# Mutating a nanobody against a putative excisionase from Blastococcus

Target, the putative excisionase: MGDPQPLREVSVVDRLLLTPEEAAEVLRVGRTTVYALMKSGELRPVHIGRSCRISQAELDRYVRRLEASSSRPQPSPDAA

Starting nanobody: EVQLVESGGGLVQAGGSLRLSCVASGIISSNSIMAWYRQPPGNERDWVATIFSGHTLYADSVKGRFTVSRDNAKNTLYLQMNSLEPEDTATYYCWDLLNKIWGQGTLVTVSS

Here is the predicted structure of the unmutated complex.
């Protein structure tokens, strides 16, 4: 019982957007930190109605910048 | 329907290695965000590692010893655990962040 119905947002488009809470989980920071990053412009959210979301592409961009600015610009250990 | 099944846990001596697997029984996009968590006996579930969009992130306590990877053709997430310590003893869980699905866990016991 975990098979998403066709109407669930399991498509690539629907899973391109994360809530601030999900972004916090990915980055392993507190939710208030994610909101601060959005306010400072370091994470660039999108809004869908009242909902605030962070795209996977934006999260990817943020992590790349974090890795470059705080250490050597090395990708993950399994990058070829 | 997506289910996650972890395997590869067991009893190992300190300094040893184990490779955990997490097999998805449904269809998971290659862009899924997957993570490993662990729950030590009597403690809360702790984050271990995440893989998303080509990035791998690790908890400080496992950096350099654990490696997360995935094989999209097999819908399988791996956790290679080297230089195991007694503090690594825990039930290890696979987490699909976007679908909000936990696996059932696989027990790793590291004896000193």
């Amino acid at each position: 019982m975990g098979d998403p119905q066709p109407l669930r947002e399991v498509s690539v488009v629907d899973r391109l957007l994360l809530t601030p809470e999900e972004a916090a989980e990915v980055l392993r920071v507190g939710r208030t930190t994610v909101y601060a990053l959005m306010k400072s412009g370091e994470l660039r959210p999108v809004h869908i109605g009242r909902s605030c979301r962070i795209s996977q592409a934006e999260l990817d961009r943020y992590v790349r910048r974090l890795e470059a600015s705080s250490s050597r610009p090395q990708p993950s250990p399994d990058a070829a | 329907e997506v289910q996650l099944v972890e395997s590869g846990g067991g009893l190992v001596q300190a300094g040893g290695s184990l490779r955990l697997s997490c097999v998805a029984s449904g269809i998971i996009s290659s862009n899924s965000i997957m993570a490993w968590y662990r729950q030590p006996p009597g403690n809360e579930r702790d984050w271990v590692a995440t893989i998303f969009s080509g990035h791998t992130l690790y908890a400080d306590s496992v950096k350099g010893r654990f490696t997360v990877s995935r094989d999209n053709a097999k819908n399988t997430l791996y956790l290679q655990m080297n230089s195991l310590e007694p503090e690594d003893t825990a039930t290890y869980y696979c987490w699909d962040l976007l679908n909000k699905i936990w696996g059932q866990g696989t027990l790793v016991t590291v004896s000193s």

The largely helical target site combines nonpolar residues (L16, L18, V26, L59, V63) with charged ones (E22, E25, R28, D60, R64). The binder meets it with all three CDR loops and framework residues Y37 and W47. All structures and binding outcomes here are computed predictions, not assay results.

Each variant mutates the reference, the best binder so far. Numbering is sequential along each chain, and residues belong to the binder unless marked as the target's.

1. Under W to I at position 95 and L to N at position 97, the predicted interface becomes weaker. In CDR3, I95 loses tryptophan's packing and hydrogen bond with target E25, and N97 only grazes the surface leucine covered. The binder shifts, and Y37 loses its hydrogen bonds, suggesting that CDR3 bulk helps seat the framework.

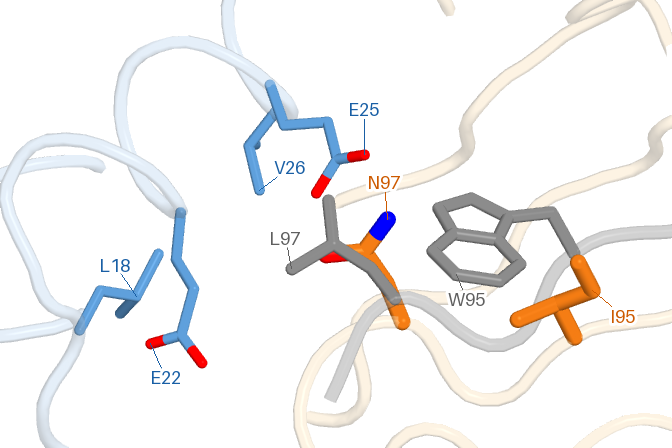
Positions 95 (W to I) and 97 (L to N) near target E22, E25 and V26, with old side chains gray, new ones orange and target residues blue. In every panel, a dashed line is a polar contact in that particular model; the discussion ignores those that don't recur across predictions.

2. Should the binder carry F to Y at position 52, T to N at position 56 and L to N at position 57, its predicted affinity falls sharply. No reliable complex emerges. F52 lies against target V26, L59 and D60, where burying a hydroxyl could be costly, though any of these mutations may contribute.

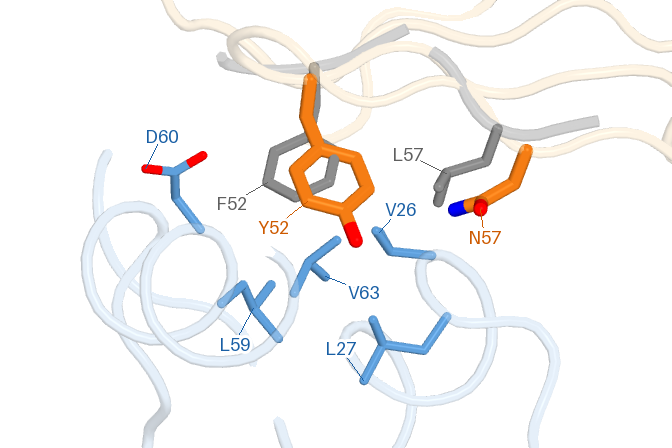
Positions 52 (F to Y) and 57 (L to N) near target V26 and L59.

3. With N to L at position 31 and G to S at position 54, the binder is predicted to rank above the reference, and replaces it. N31 only brushed target Q56; in a shifted pose, L31 packs against target L16 and forms a backbone hydrogen bond with target Q56. S54 makes no steady contact, so the nonpolar pairing in CDR1 is a plausible, unisolated explanation.

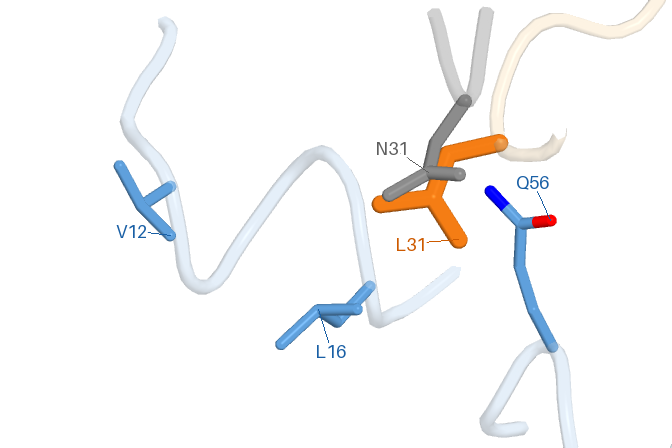
Position 31 (N to L) near target L16 and Q56.

4. Bearing F to L at position 52 and L to F at position 98, the binder is expected to bind far less strongly. F98 extends from target L18 to R15 and Q56, but L52 keeps only target V26, releasing Q56, L59 and D60. That loss probably outweighs the added CDR3 contact.

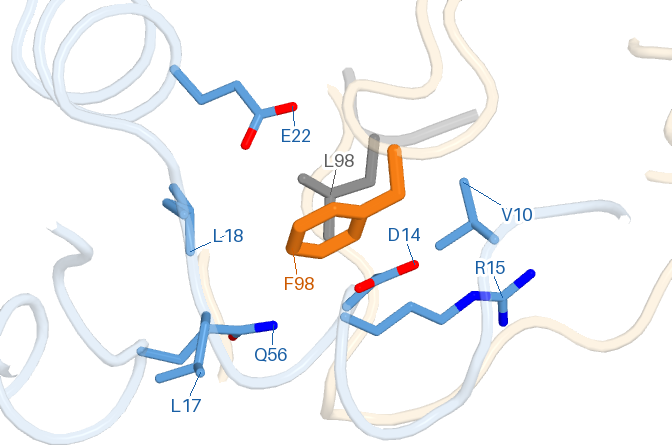
Position 98 (L to F) near target R15, L18 and Q56.

5. The variant with L to T at position 31, S to R at position 54 and L to F at position 98 is modelled as affinity-reducing. T31 keeps leucine's partners with less nonpolar surface, and F98 again reaches further. R54 puts a positive charge beside target R64, so repulsion may contribute.

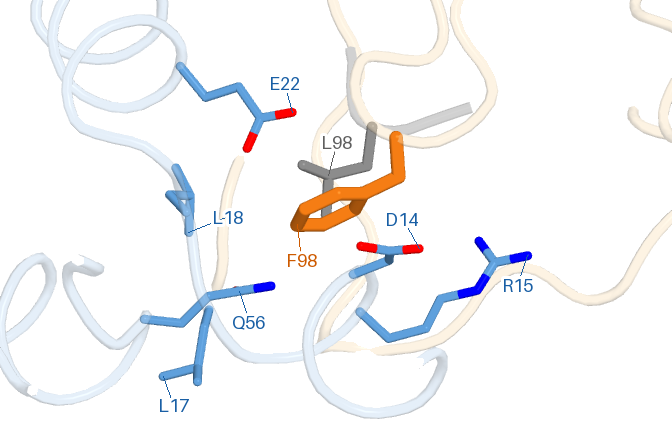
Position 98 (L to F) beside target R15, L18 and Q56.

6. Swapped into the reference, H to Y at position 55 impairs predicted binding. Tyrosine still lies against target V63 and R64 and hydrogen-bonds to target E67. It gives up histidine's hydrogen bonds to target D60, a likely cost in this setting.

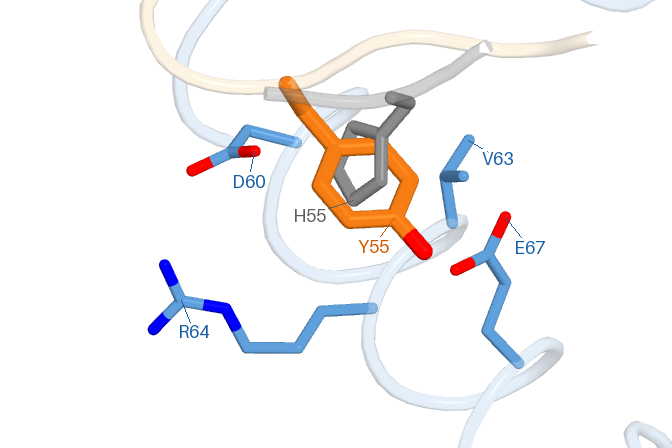
Position 55 (H to Y) near target D60, V63, R64 and E67.

7. Under H to Y at position 55 and L to F at positions 97 and 98, the computed interface becomes stronger, and this variant is the new reference. F97 covers target E22, E25 and V26 as leucine did, while F98 spreads from target L18 to V10 and R15. Since Y55 alone is unfavorable, the two rings together appear to compensate, even though W95 loses its hydrogen bond and K100 its salt bridge.

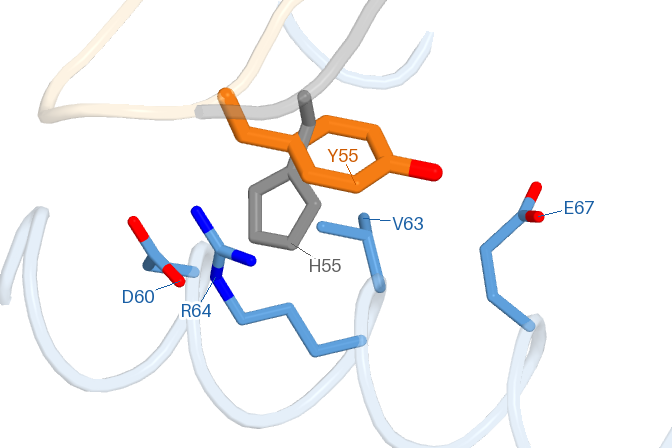
Position 55 (H to Y) beside target D60, V63, R64 and E67.

8. Should the binder carry Y to I at position 55, its predicted affinity rises, and the mutation joins the reference. Isoleucine leaves target R64 and E67 to rest against target D60 and V63. A compact nonpolar side chain may fit this stretch of helix well enough to offset the lost hydrogen bond.

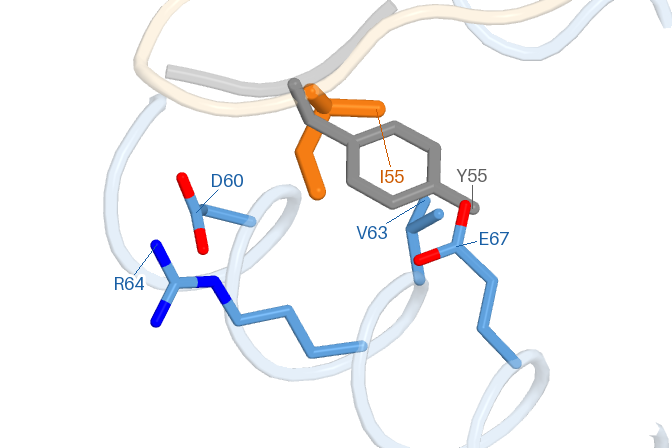
Position 55 (Y to I) near target D60, V63, R64 and E67.

9. With I to H at position 55 and F to L at position 97, the binder is predicted to rank far below the reference. These reversions restore hydrogen bonds from H55 to target D60 and W95 to target E25, plus K100's salt bridge to target E22. However, L97 loses target V26, and S53 and S54 each lose a contact with target D60. Regained polar bonds apparently cannot replace the lost fit.

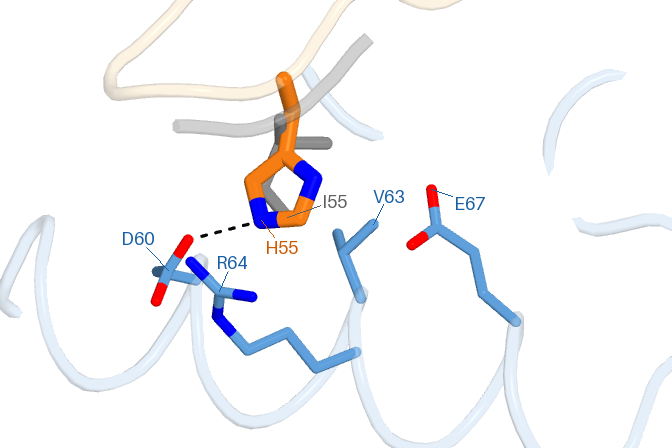
Position 55 (I to H) near target D60, V63 and R64.

10. Bearing L to R at position 31 and F to Y at position 52, the binder is expected to bind much less strongly. Its placement is uncertain, so the new contacts are unknown. Both mutations add polarity where the reference meets nonpolar surface, at target L16, V26 and L59, which may explain the loss.

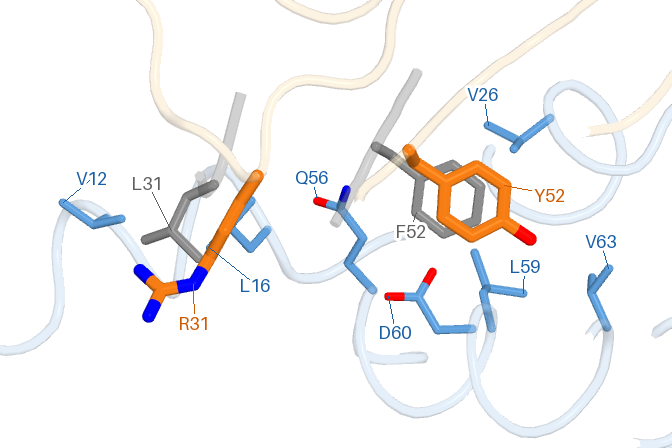
Positions 31 (L to R) and 52 (F to Y) near target L16, V26 and L59.

11. The variant with L to I at position 31, S to G at position 53 and I to T at position 55 greatly reduces computed affinity. I31 keeps target L16 but loses target R15, and G53 lacks serine's hydrogen bond to target D60. T55 bonds to that aspartate but offers target V63 less nonpolar surface. Several losses may add up.

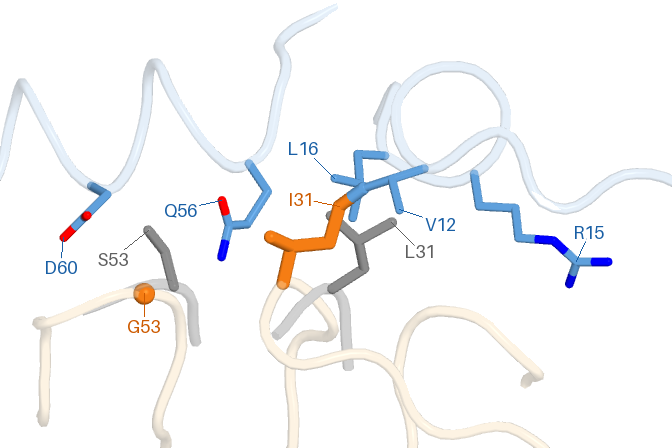
Positions 31 (L to I) and 53 (S to G) near target L16, Q56 and D60.

12. Swapped into the reference, F to Q at position 97, F to W at position 98 and K to V at position 100 severely impair predicted binding. The model finds no dependable pose. Glutamine removes the ring beside target V26, and tryptophan may crowd target R15 and L18, but neither effect is isolated.

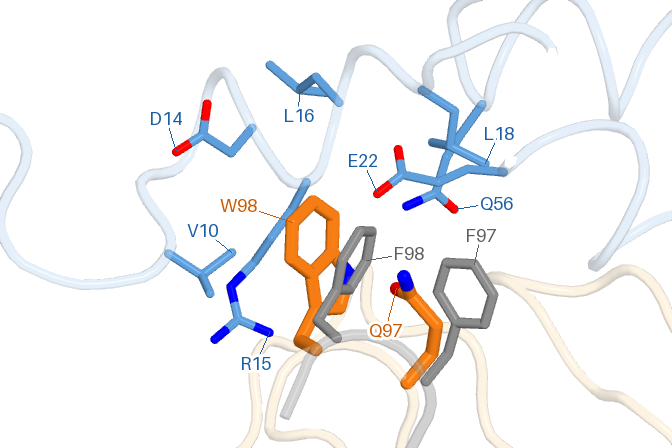
Positions 97 (F to Q) and 98 (F to W), overlaid on the reference pose, near target R15, L18 and E22.

13. Under F to L at position 52, the modelled interface becomes much weaker. Leucine still touches target V26 and L59, but S53's packing and S54's backbone hydrogen bond with target D60 disappear. The ring probably fills this space better and helps position CDR2.

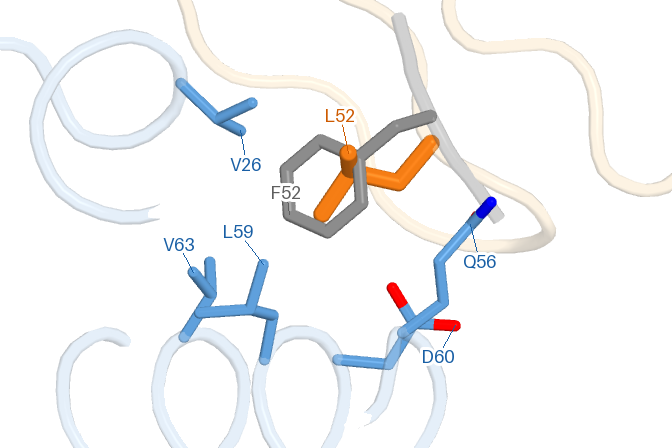
Position 52 (F to L) near target V26, L59 and D60.

14. Should the binder carry F to I at position 52, its predicted affinity drops steeply. There is no trustworthy pose to inspect. Isoleucine is also nonpolar, which suggests that the surface at target V26 and L59 needs phenylalanine's size or flat shape.

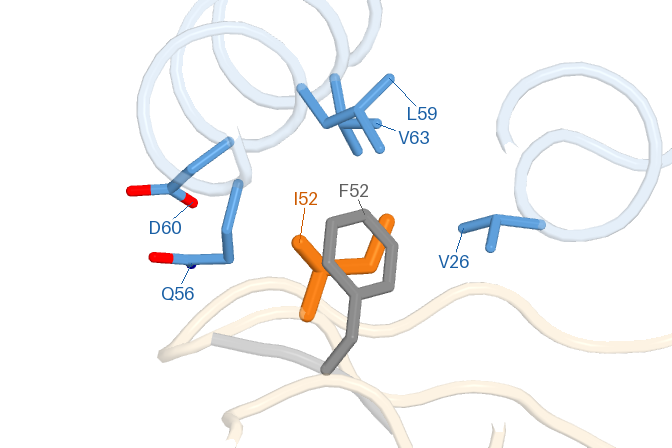
Position 52 (F to I) near target V26 and L59.

15. With I to Y at position 33, S to R at position 53 and I to A at position 55, the binder is expected to rank far below the reference. It cannot be placed reliably. Larger residues may not fit where I33 meets target L18 and V26, or where S53 meets target D60, while alanine offers target V63 little surface.

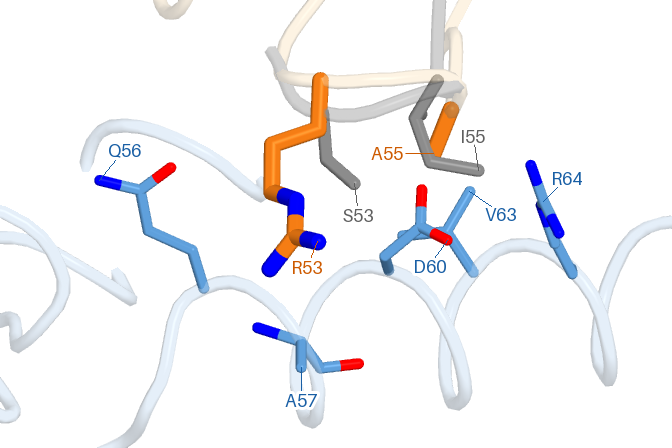
Positions 53 (S to R) and 55 (I to A) near target D60 and V63.

16. Bearing S to D at position 32, I to V at position 33 and S to Y at position 54, the binder is predicted to bind far more weakly. The pose is unresolved. S32 has no steady contact to lose, but valine shortens a packing side chain, and tyrosine may disrupt S54's hydrogen bonds to target D60 and R64.

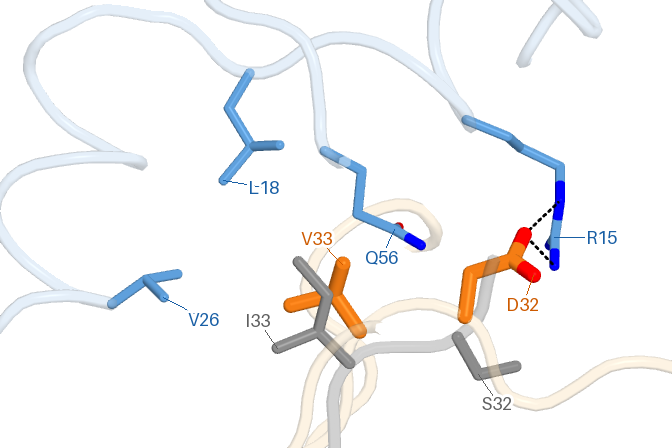
Positions 32 (S to D) and 33 (I to V) near target R15, L18 and V26.

17. The variant with S to Q at position 32 and F to L at position 52 is modelled as strongly affinity-reducing. Q32 merely skims target R15, which L31 releases, and L52 trades target L59 for D60. Since L52 is very costly alone, it could account for the result.

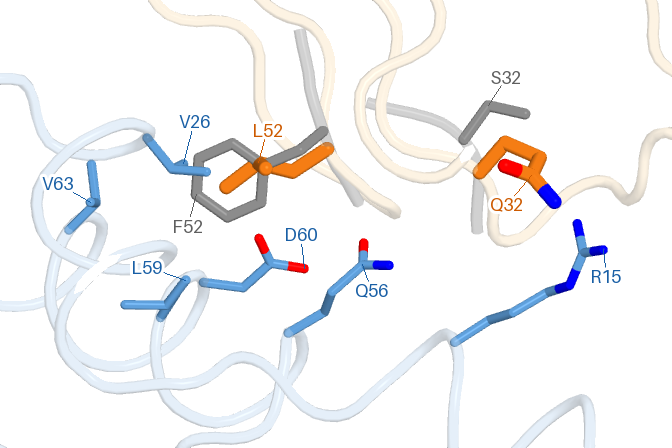
Positions 32 (S to Q) and 52 (F to L) near target R15, V26 and L59.

18. Swapped into the reference, F to V at position 52 and T to K at position 56 greatly impair computed binding. Valine reaches target V26 but no longer L59, the likelier cause. T56 lay at the edge of target E67, yet lysine forms no steady contact despite its complementary charge.

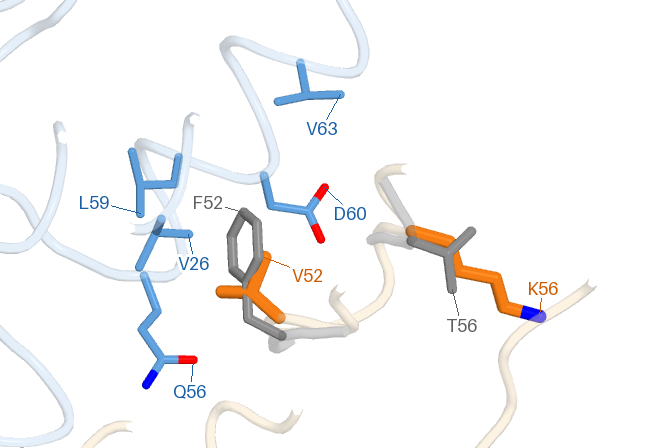
Positions 52 (F to V) and 56 (T to K) with target V26, L59 and V63.

19. Under F to M at position 52, the predicted interface becomes far weaker. Methionine touches target Q56, L59 and D60 but leaves target V26. I33 also loses target L18, and S53 and S54 lose contacts with target D60. A flexible chain seems unable to brace this region as the ring does.

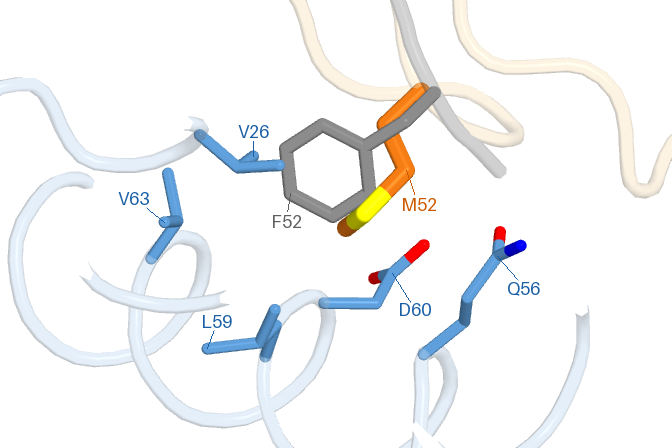
Position 52 (F to M) near target V26, Q56, L59 and D60.

The best design overall is variant 8: EVQLVESGGGLVQAGGSLRLSCVASGIISSLSIMAWYRQPPGNERDWVATIFSSITLYADSVKGRFTVSRDNAKNTLYLQMNSLEPEDTATYYCWDFFNKIWGQGTLVTVSS

It carries N to L at position 31, G to S at position 54, H to I at position 55 and L to F at positions 97 and 98. Its predicted binding is far better than the starting nanobody's, and its interface is modelled with confidence.

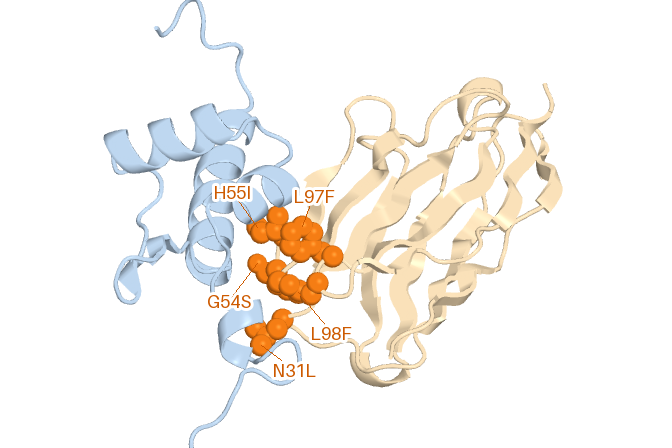
The final complex, with the target pale blue, the binder pale orange and side chains that differ from the start as orange spheres.

Against this target, the predictions most clearly favor phenylalanine at position 52, spanning target V26 and L59. Leucine, isoleucine and methionine each fare far worse alone, as do combinations containing tyrosine or valine. They also favor nonpolar packing elsewhere: L31 on target L16, I33 on target L18 and V26, I55 on target V63, and the F97 and F98 pair across target V10, R15, L18, E22, E25 and V26. Most of that evidence comes from combined mutations.

Polar contacts complete the favored design, with small serines at positions 53 and 54 bonding to target D60, and Y37 bonding to target R28, against which W47 packs. The predictions argue against adding polarity on the nonpolar patches, placing positive charge beside target R64, or giving up close packing just to gain hydrogen bonds and salt bridges.